The starting design is an 89-residue minibinder that lays two helices and an N-terminal loop against guanine deaminase.

Target sequence: MARLLLSSVPMTQDEFMHEAIKLAEDGMHGGRGGPFGCVVVRAGEIVGRGQNRVTSTNDPTAHAEVTAIRDACTNLNTFQLTDCELYTSCEPCPMCLAAVYWARIPTVYYGNTRADAAAIGFDDDFIYQQVPLPPEKRTVRMTPLQREKALTTFQAWAAKADKVRY

Starting binder: DDDDPFDWLFNEDDTVEQLERMLRRSLKTLRILFKWLRKFLRLLKEGDLDKEERKEVIERMEYIIELIEHTARLIRRLARRIRKKKREQ

Predicted structure:
């Protein structure tokens, strides 16, 4: 009785997290990538889904969160998700957290912590330590090149009357 | 205006047009949320729910109410920013 009645109403926050976890399980068991899943929700409805596809698509950026954000933006025909929530099976790494900020998603719910992910071989602590360093102190060698020529593109953007800001 | 947790969601460079698009989407979100709230109220009023079923419906309804509150705050911030930018034109 309760299950039949509830099939006609929106899901709960726990159910959104369960869907993210199911995406993680399906992706891992299906050989598509690591054990990570994510959903984007608007008004109590899932509008985007993602699972890790790094190894199956040879895309090191194909994390569950990035994939779910891209899916939601396609489905909603927008590049801003200000009225959405994100439910992810594991606390976002620096790349995915930055993706959340670029998408302007105000709220994230996560299951596993970064420590839980580190315990199974997905340790992002090094990356978190690198991001705030000045460019010359990062382990990635960063060298400026052709700044003056590259700047002309930014000057053209500043003068562009029909630009779309984001 | 002083400590708004939504301040980071909006850029000073956001145009009136972009803010109005965000506002229209937020109003649509609010409409969907009220549609769900009315559905839950109908279940509580007309449904033949046992004690556990009633408790579960109320819990789901409470989540929708939280989303309505968050969406209303977002709408208020958008309206304020649009008004401010229009005064500056």
């Amino acid at each position: 009785m309760a299950r039949l009645l509830l099939s006609s109403v929106p899901m709960t926050q726990d159910e959104f997290m369960h869907e993210a976890i199911k995406l993680a399980e399906d992706g891992m068991h299906g050989g598509r990538g690591g054990p990570f899943g994510c959903v984007v929700v608007r008004a109590g409805e899932i509008v985007g889904r993602g699972q890790n596809r790094v190894t199956s698509t040879n895309d090191p950026t194909a994390h569950a969160e990035v994939t779910a954000i891209r899916d939601a933006c396609t489905n909603l025909n927008t590049f801003q998700l200000t009225d959405c929530e994100l439910y992810t099976s594991c606390e976002p790494c620096p790349m995915c957290l930055a993706a959340v900020y670029w998408a302007r998603i105000p709220t994230v719910y996560y299951g596993n912590t970064r420590a839980d992910a580190a315990a199974i071989g997905f340790d992002d602590d090094f990356i978190y330590q690198q991001v705030p360093l000045p460019p010359e102190k990062r382990t990635v060698r960063m060298t400026p090149l052709q700044r003056e020529k590259a700047l002309t593109t930014f000057q053209a953007w500043a003068a562009k009357a029909d630009k779309v800001r984001y | 205006d002083d400590d708004d947790p939504f301040d980071w969601l909006f850029n000073e460079d956001d145009t009136v047009e972009q803010l109005e698009r965000m506002l229209r989407r937020s109003l649509k979100t609010l409409r969907i949320l009220f549609k769900w709230l009315r559905k839950f109220l109908r279940l509580l009023k007309e449904g033949d729910l046992d004690k556990e079923e009633r408790k579960e419906v109320i819990e789901r309804m409470e989540y929708i109410i939280e989303l309505i509150e968050h969406t209303a705050r977002l709408i208020r911030r958008l309206a304020r920013r649009i008004r401010k930018k229009k005064r500056e034109q």

The binder's loop meets target Y101, R104, P106 and R165. Helix 1 runs past target T78 and A43 to V9 and P10, while helix 2 reaches target E15, F16 and E85. All structures and outcomes here are computed, and none has been tested experimentally. Edited residues always belong to the binder.

## Round 1: F40P, L43Y, L49R

F40 rests on target V9 and P10, L43 meets target L5, and L49 has no stable partner. Computed binding goes down. Y43 still reaches L5, but P40 loses P10, and proline probably also strains helix 1.

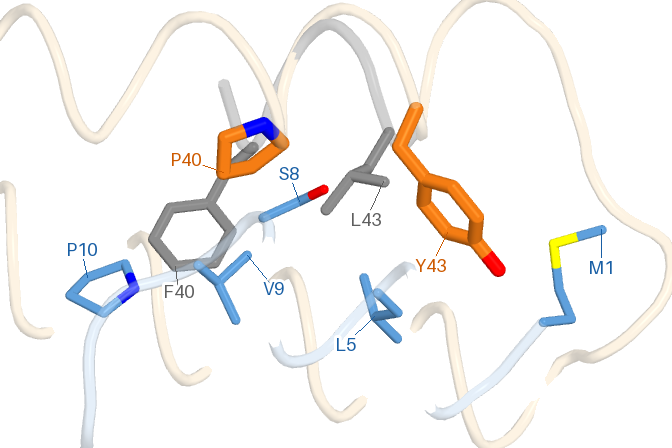
F40P and L43Y beside target L5, V9 and P10, with old side chains gray, new ones orange and target residues blue. Each close-up shows one of several predicted models, with close polar atoms joined by dashes; the text counts only contacts that most of the models share.

## Round 2: L9K, K39R, L49N

L9 lies against target R104 and P106, its backbone hydrogen-bonded to R104. K39 contacts target S8 and V9, and L49 is free. The set is expected to hurt. R39 preserves the lysine's contacts and N49 grazes target A2, but K9 only brushes R104, perhaps repelled by its positive charge.

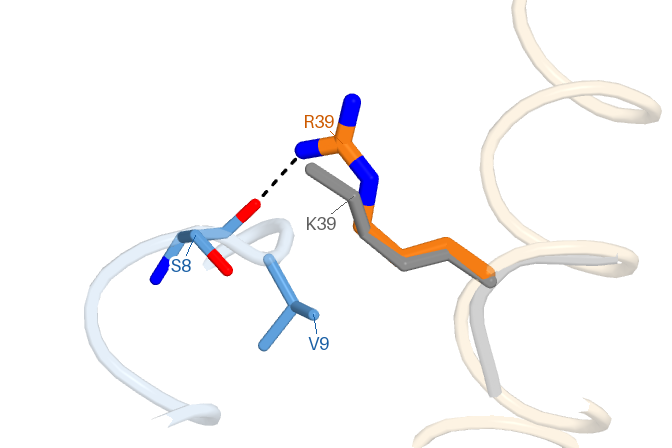
K39R beside target S8 and V9.

## Round 3: L33R, L49F, E56Q

L33 covers target A43, E56 touches target L6, and L49 is unengaged. Computed binding falls sharply, and no reliable placement emerges. Forcing a charged arginine against the small, nonpolar A43 is one possible cause.

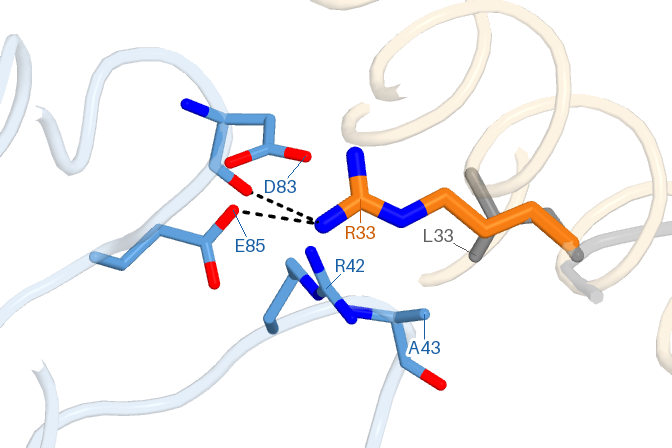
L33R near target R42, A43, D83 and E85.

## Round 4: R25E, L43M, E56Y

R25 hydrogen-bonds to target T78, while L43 and E56 meet target L5 and L6. These edits are expected to hurt badly. The pose becomes uncertain, leaving the cause open, although glutamate at 25 would bring negative charge near target D83.

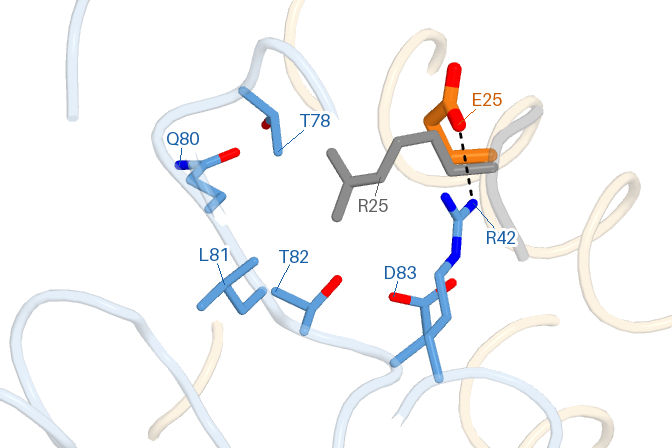
R25E near target R42, T78 and D83.

## Round 5: L9V, R25L, E53A

In the current lead, still the starting design, L9 holds target R104 and P106, R25 bonds to target T78, and E53 touches target A2. Computed binding drops. The binder's new valine keeps the backbone bond but trades P106 for target T82, and A53 hardly reaches A2. L25 cannot form a side-chain hydrogen bond to T78, which may add to the loss.

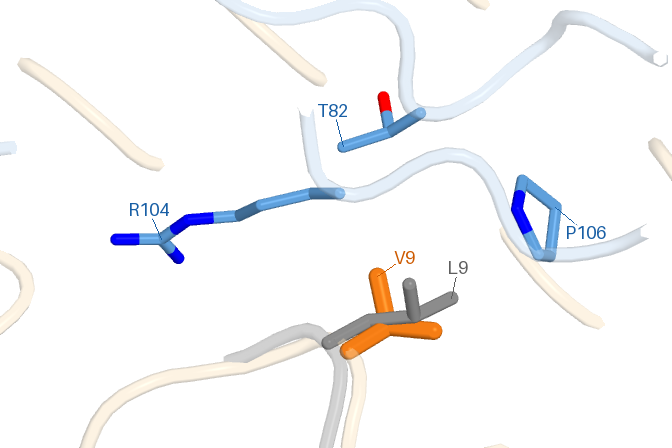
L9V among target T82, R104 and P106.

## Round 6: F40Y, E56H, R60A

F40 covers target V9 and P10, and E56 meets target L6. R60 bonds to the target's P10 backbone, lies along T12 and forms a salt bridge with E15. Computed binding goes down steeply, with no dependable pose. Alanine can make neither of arginine's polar links, a plausible explanation.

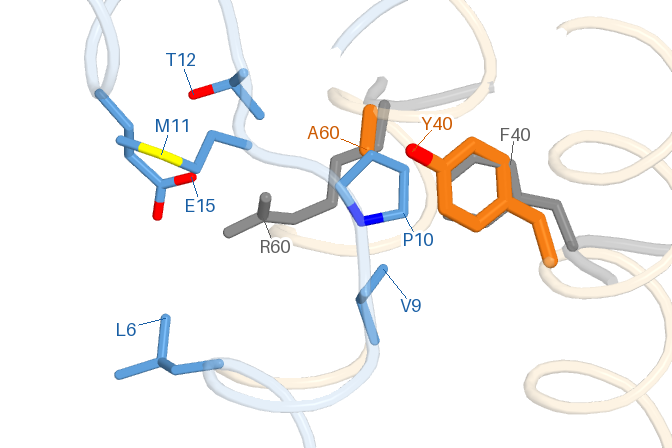
R60A and F40Y near target V9, P10, T12 and E15.

## Round 7: W8H, F40I, L67Q

W8 spreads over target Y101 and R104 to P106, F40 sits on target V9 and P10, and L67 skims target G44 and E85. Together the edits are expected to help, and all three enter the current lead.

H8 keeps Y101 and I40 keeps P10, while Q67 gains a hydrogen bond to E85. Giving that carboxylate a polar partner in place of leucine may outweigh the lost contacts, which include the salt bridge from binder D13 to target R165. No edit can be credited alone.

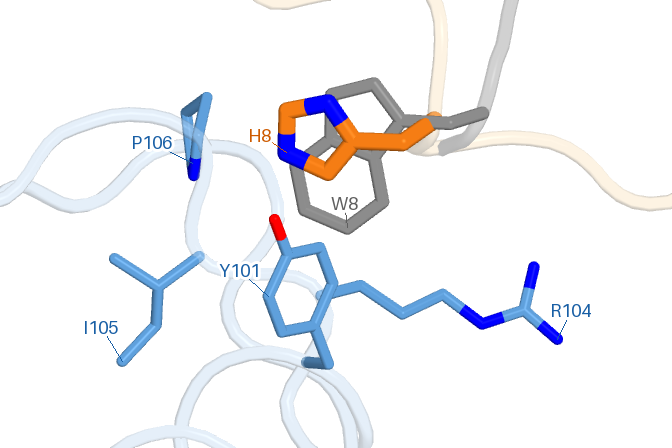
W8H beside target Y101, R104, I105 and P106.

## Round 8: N11V, R21W, M22Y

N11 grazes target R104, R21 grazes target F79 and V164, and M22 lies against target T82 and R104. Computed binding declines. V11 remains peripheral, W21 finds target T78, and Y22 turns to bond with target Q80. The larger rings may shift helix 1, since binder T29 and W36 also lose contact with target R42 and E45, respectively.

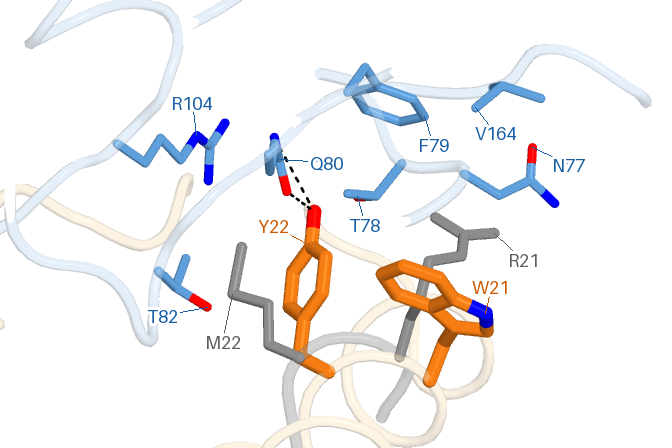
M22Y and R21W near target T78, Q80, T82 and R104.

## Round 9: T29S, E53D, H70F

T29 touches target R42 and A43 and bonds to target D83. E53 now lacks a stable partner, and H70 only brushes target P106 and T107. Computed binding goes up, so all three edits are carried forward.

S29 hydrogen-bonds to both R42 and D83, F70 settles on P106, and D53 merely grazes target M1. Serine may fit more easily between the charged residues, and a phenyl ring suits proline's nonpolar surface, but their contributions cannot be separated.

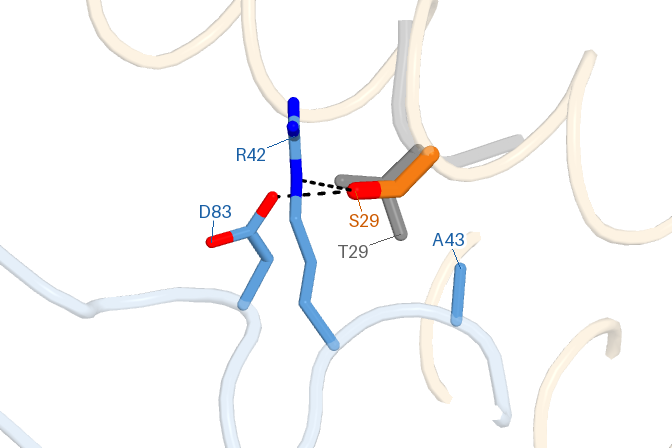
T29S beside target R42, A43 and D83.

## Round 10: L9Y, L43I, R60H

L9 holds target R104 and P106, L43 skims target S8 and V9, and R60 spans target V9 to E15. The combination is expected to hurt considerably. H60 retains the bond to the P10 backbone but loses the E15 salt bridge. I43 reaches target L5. Y9 gains target I105, yet appears to displace binder H8 from target Y101, I105 and P106.

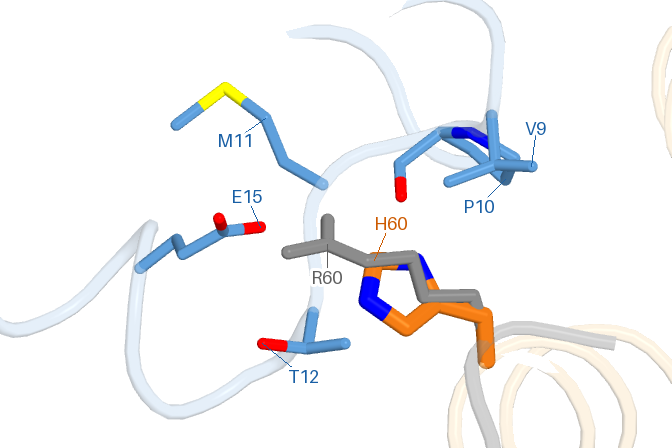
R60H near target V9, P10, T12 and E15.

## Round 11: M22W, L33F, F70I

M22, L33 and F70 rest on target R104, A43 and P106, respectively. Computed binding plunges, and the binder cannot be placed with confidence. The bulkier rings at 22 and 33 may crowd the interface, though no contacts are available to confirm this.

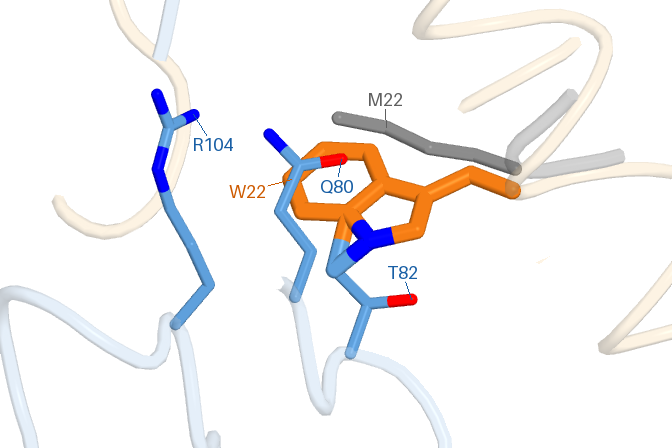
M22W near target Q80, T82 and R104.

## Round 12: K28W, W36F, Y63V

K28 sits near the like-charged target R42. W36 covers target V9 and P10 and bonds to E45, while Y63 covers target Q13 and F16 and bonds to E85. A large fall in computed binding follows. W28 lies against R42, but F36 has no donor for E45, and V63 contacts only target T12. The lost bonds and coverage probably outweigh any relief of repulsion.

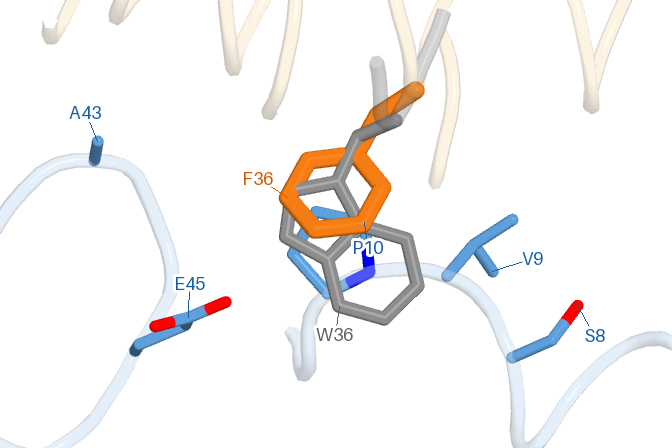
W36F beside target V9, P10 and E45.

## Round 13: L9Q, K39M, Q67E

L9 leans on target R104 and P106, K39 brushes target S7 and S8, and Q67 bonds to target E85. These changes are expected to hurt greatly. Q9 keeps its backbone bond but no longer packs against R104, and M39 meets S8. E67 replaces a hydrogen bond with negative charge beside E85, the likeliest source of trouble.

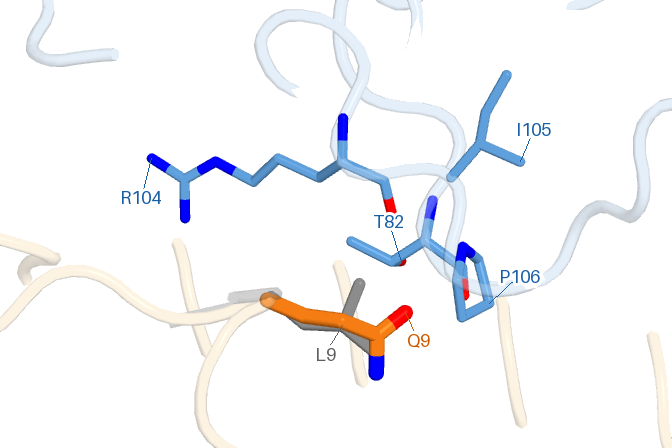
L9Q among target T82, R104, I105 and P106.

## Round 14: R25T, R60A, Y63W

R25 touches target T78 and makes a backbone hydrogen bond with target R42. R60 engages target P10 and E15, and Y63 bonds to target E85. Computed binding is much lower. T25 and A60 scarcely reach the target, and W63 still covers target Q13 and F16 but loses the E85 bond. Giving up polar links on both helices likely explains the drop.

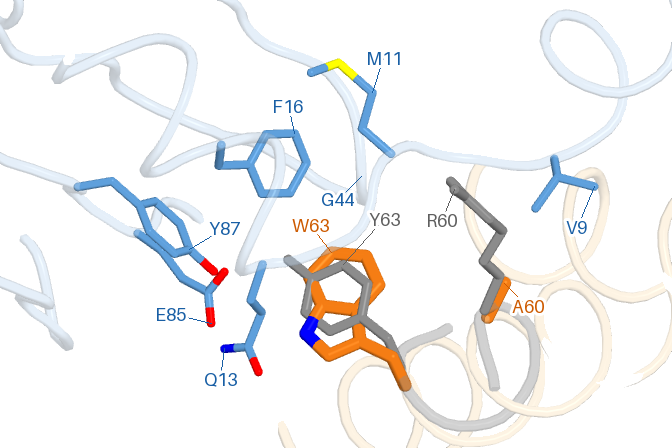
Y63W and R60A near target V9, Q13, F16 and E85.

## Round 15: R25K, R60V, F70L

R25 meets target R42 and T78, R60 pairs with target E15, and F70 covers target P106. The edits are expected to hurt severely, and no trustworthy pose results. Lysine preserves the charge at 25, but valine can supply neither the charge nor the reach of R60, which may be the main cost.

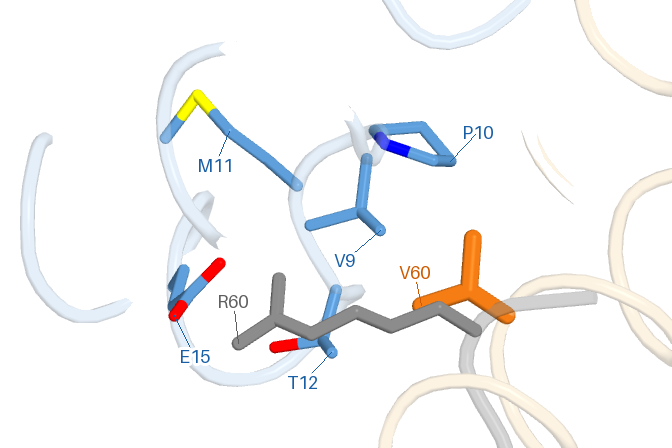
R60V near target P10, T12 and E15, with the variant laid onto the earlier design's pose.

## Round 16: H8F, E12D, K39R

H8 touches target Y101 and P106 and bonds to the backbone of I105. E12 is unengaged, and K39 skims target S7 and S8. Computed binding is essentially unchanged, and the current lead stays. F8 keeps both ring contacts without the hydrogen bond, D12 remains free, and R39 meets S8. That bond may therefore be dispensable.

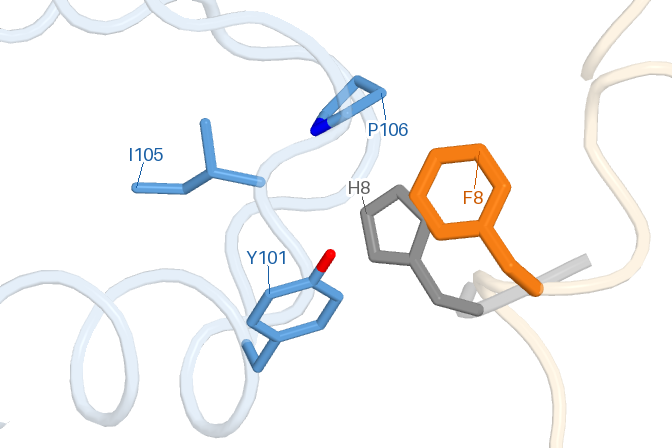
H8F beside target Y101, I105 and P106.

## The resulting design

The best design is that of round 9, carrying W8H, T29S, F40I, E53D, L67Q and H70F. Its modelled interface is confident, and its predicted binding is far better than that of the starting design.

Final binder: DDDDPFDHLFNEDDTVEQLERMLRRSLKSLRILFKWLRKILRLLKEGDLDKEDRKEVIERMEYIIEQIEFTARLIRRLARRIRKKKREQ

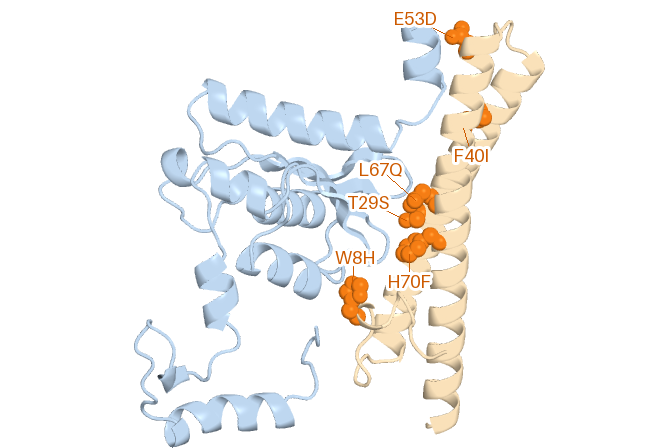
The final complex, with the target pale blue, the binder pale orange and side chains that differ from the start as orange spheres.

## What the target asks of a binder

Because edits came in groups, these preferences are inferences. On helix 2, the predictions favor arginine at 60 to span target P10 and E15; every variant replacing it fares far worse. They also favor neutral hydrogen-bonding partners for target E85, as in Y63 and Q67, and phenylalanine at 70 over target P106.

On helix 1, they favor R25 beside target T78, serine at 29 between target R42 and D83, leucine at 33 on target A43, tryptophan at 36 to cover target V9 and P10 while bonding to E45, and isoleucine at 40 against P10. In the loop, leucine at 9 is preferred against target R104 and P106, while position 8 accepts histidine or phenylalanine beside target Y101.

The predictions argue against negative charge near target E85, bulky rings at binder positions 22 and 33, proline within helix 1, and shortening the side chains whose reach supplies the polar links.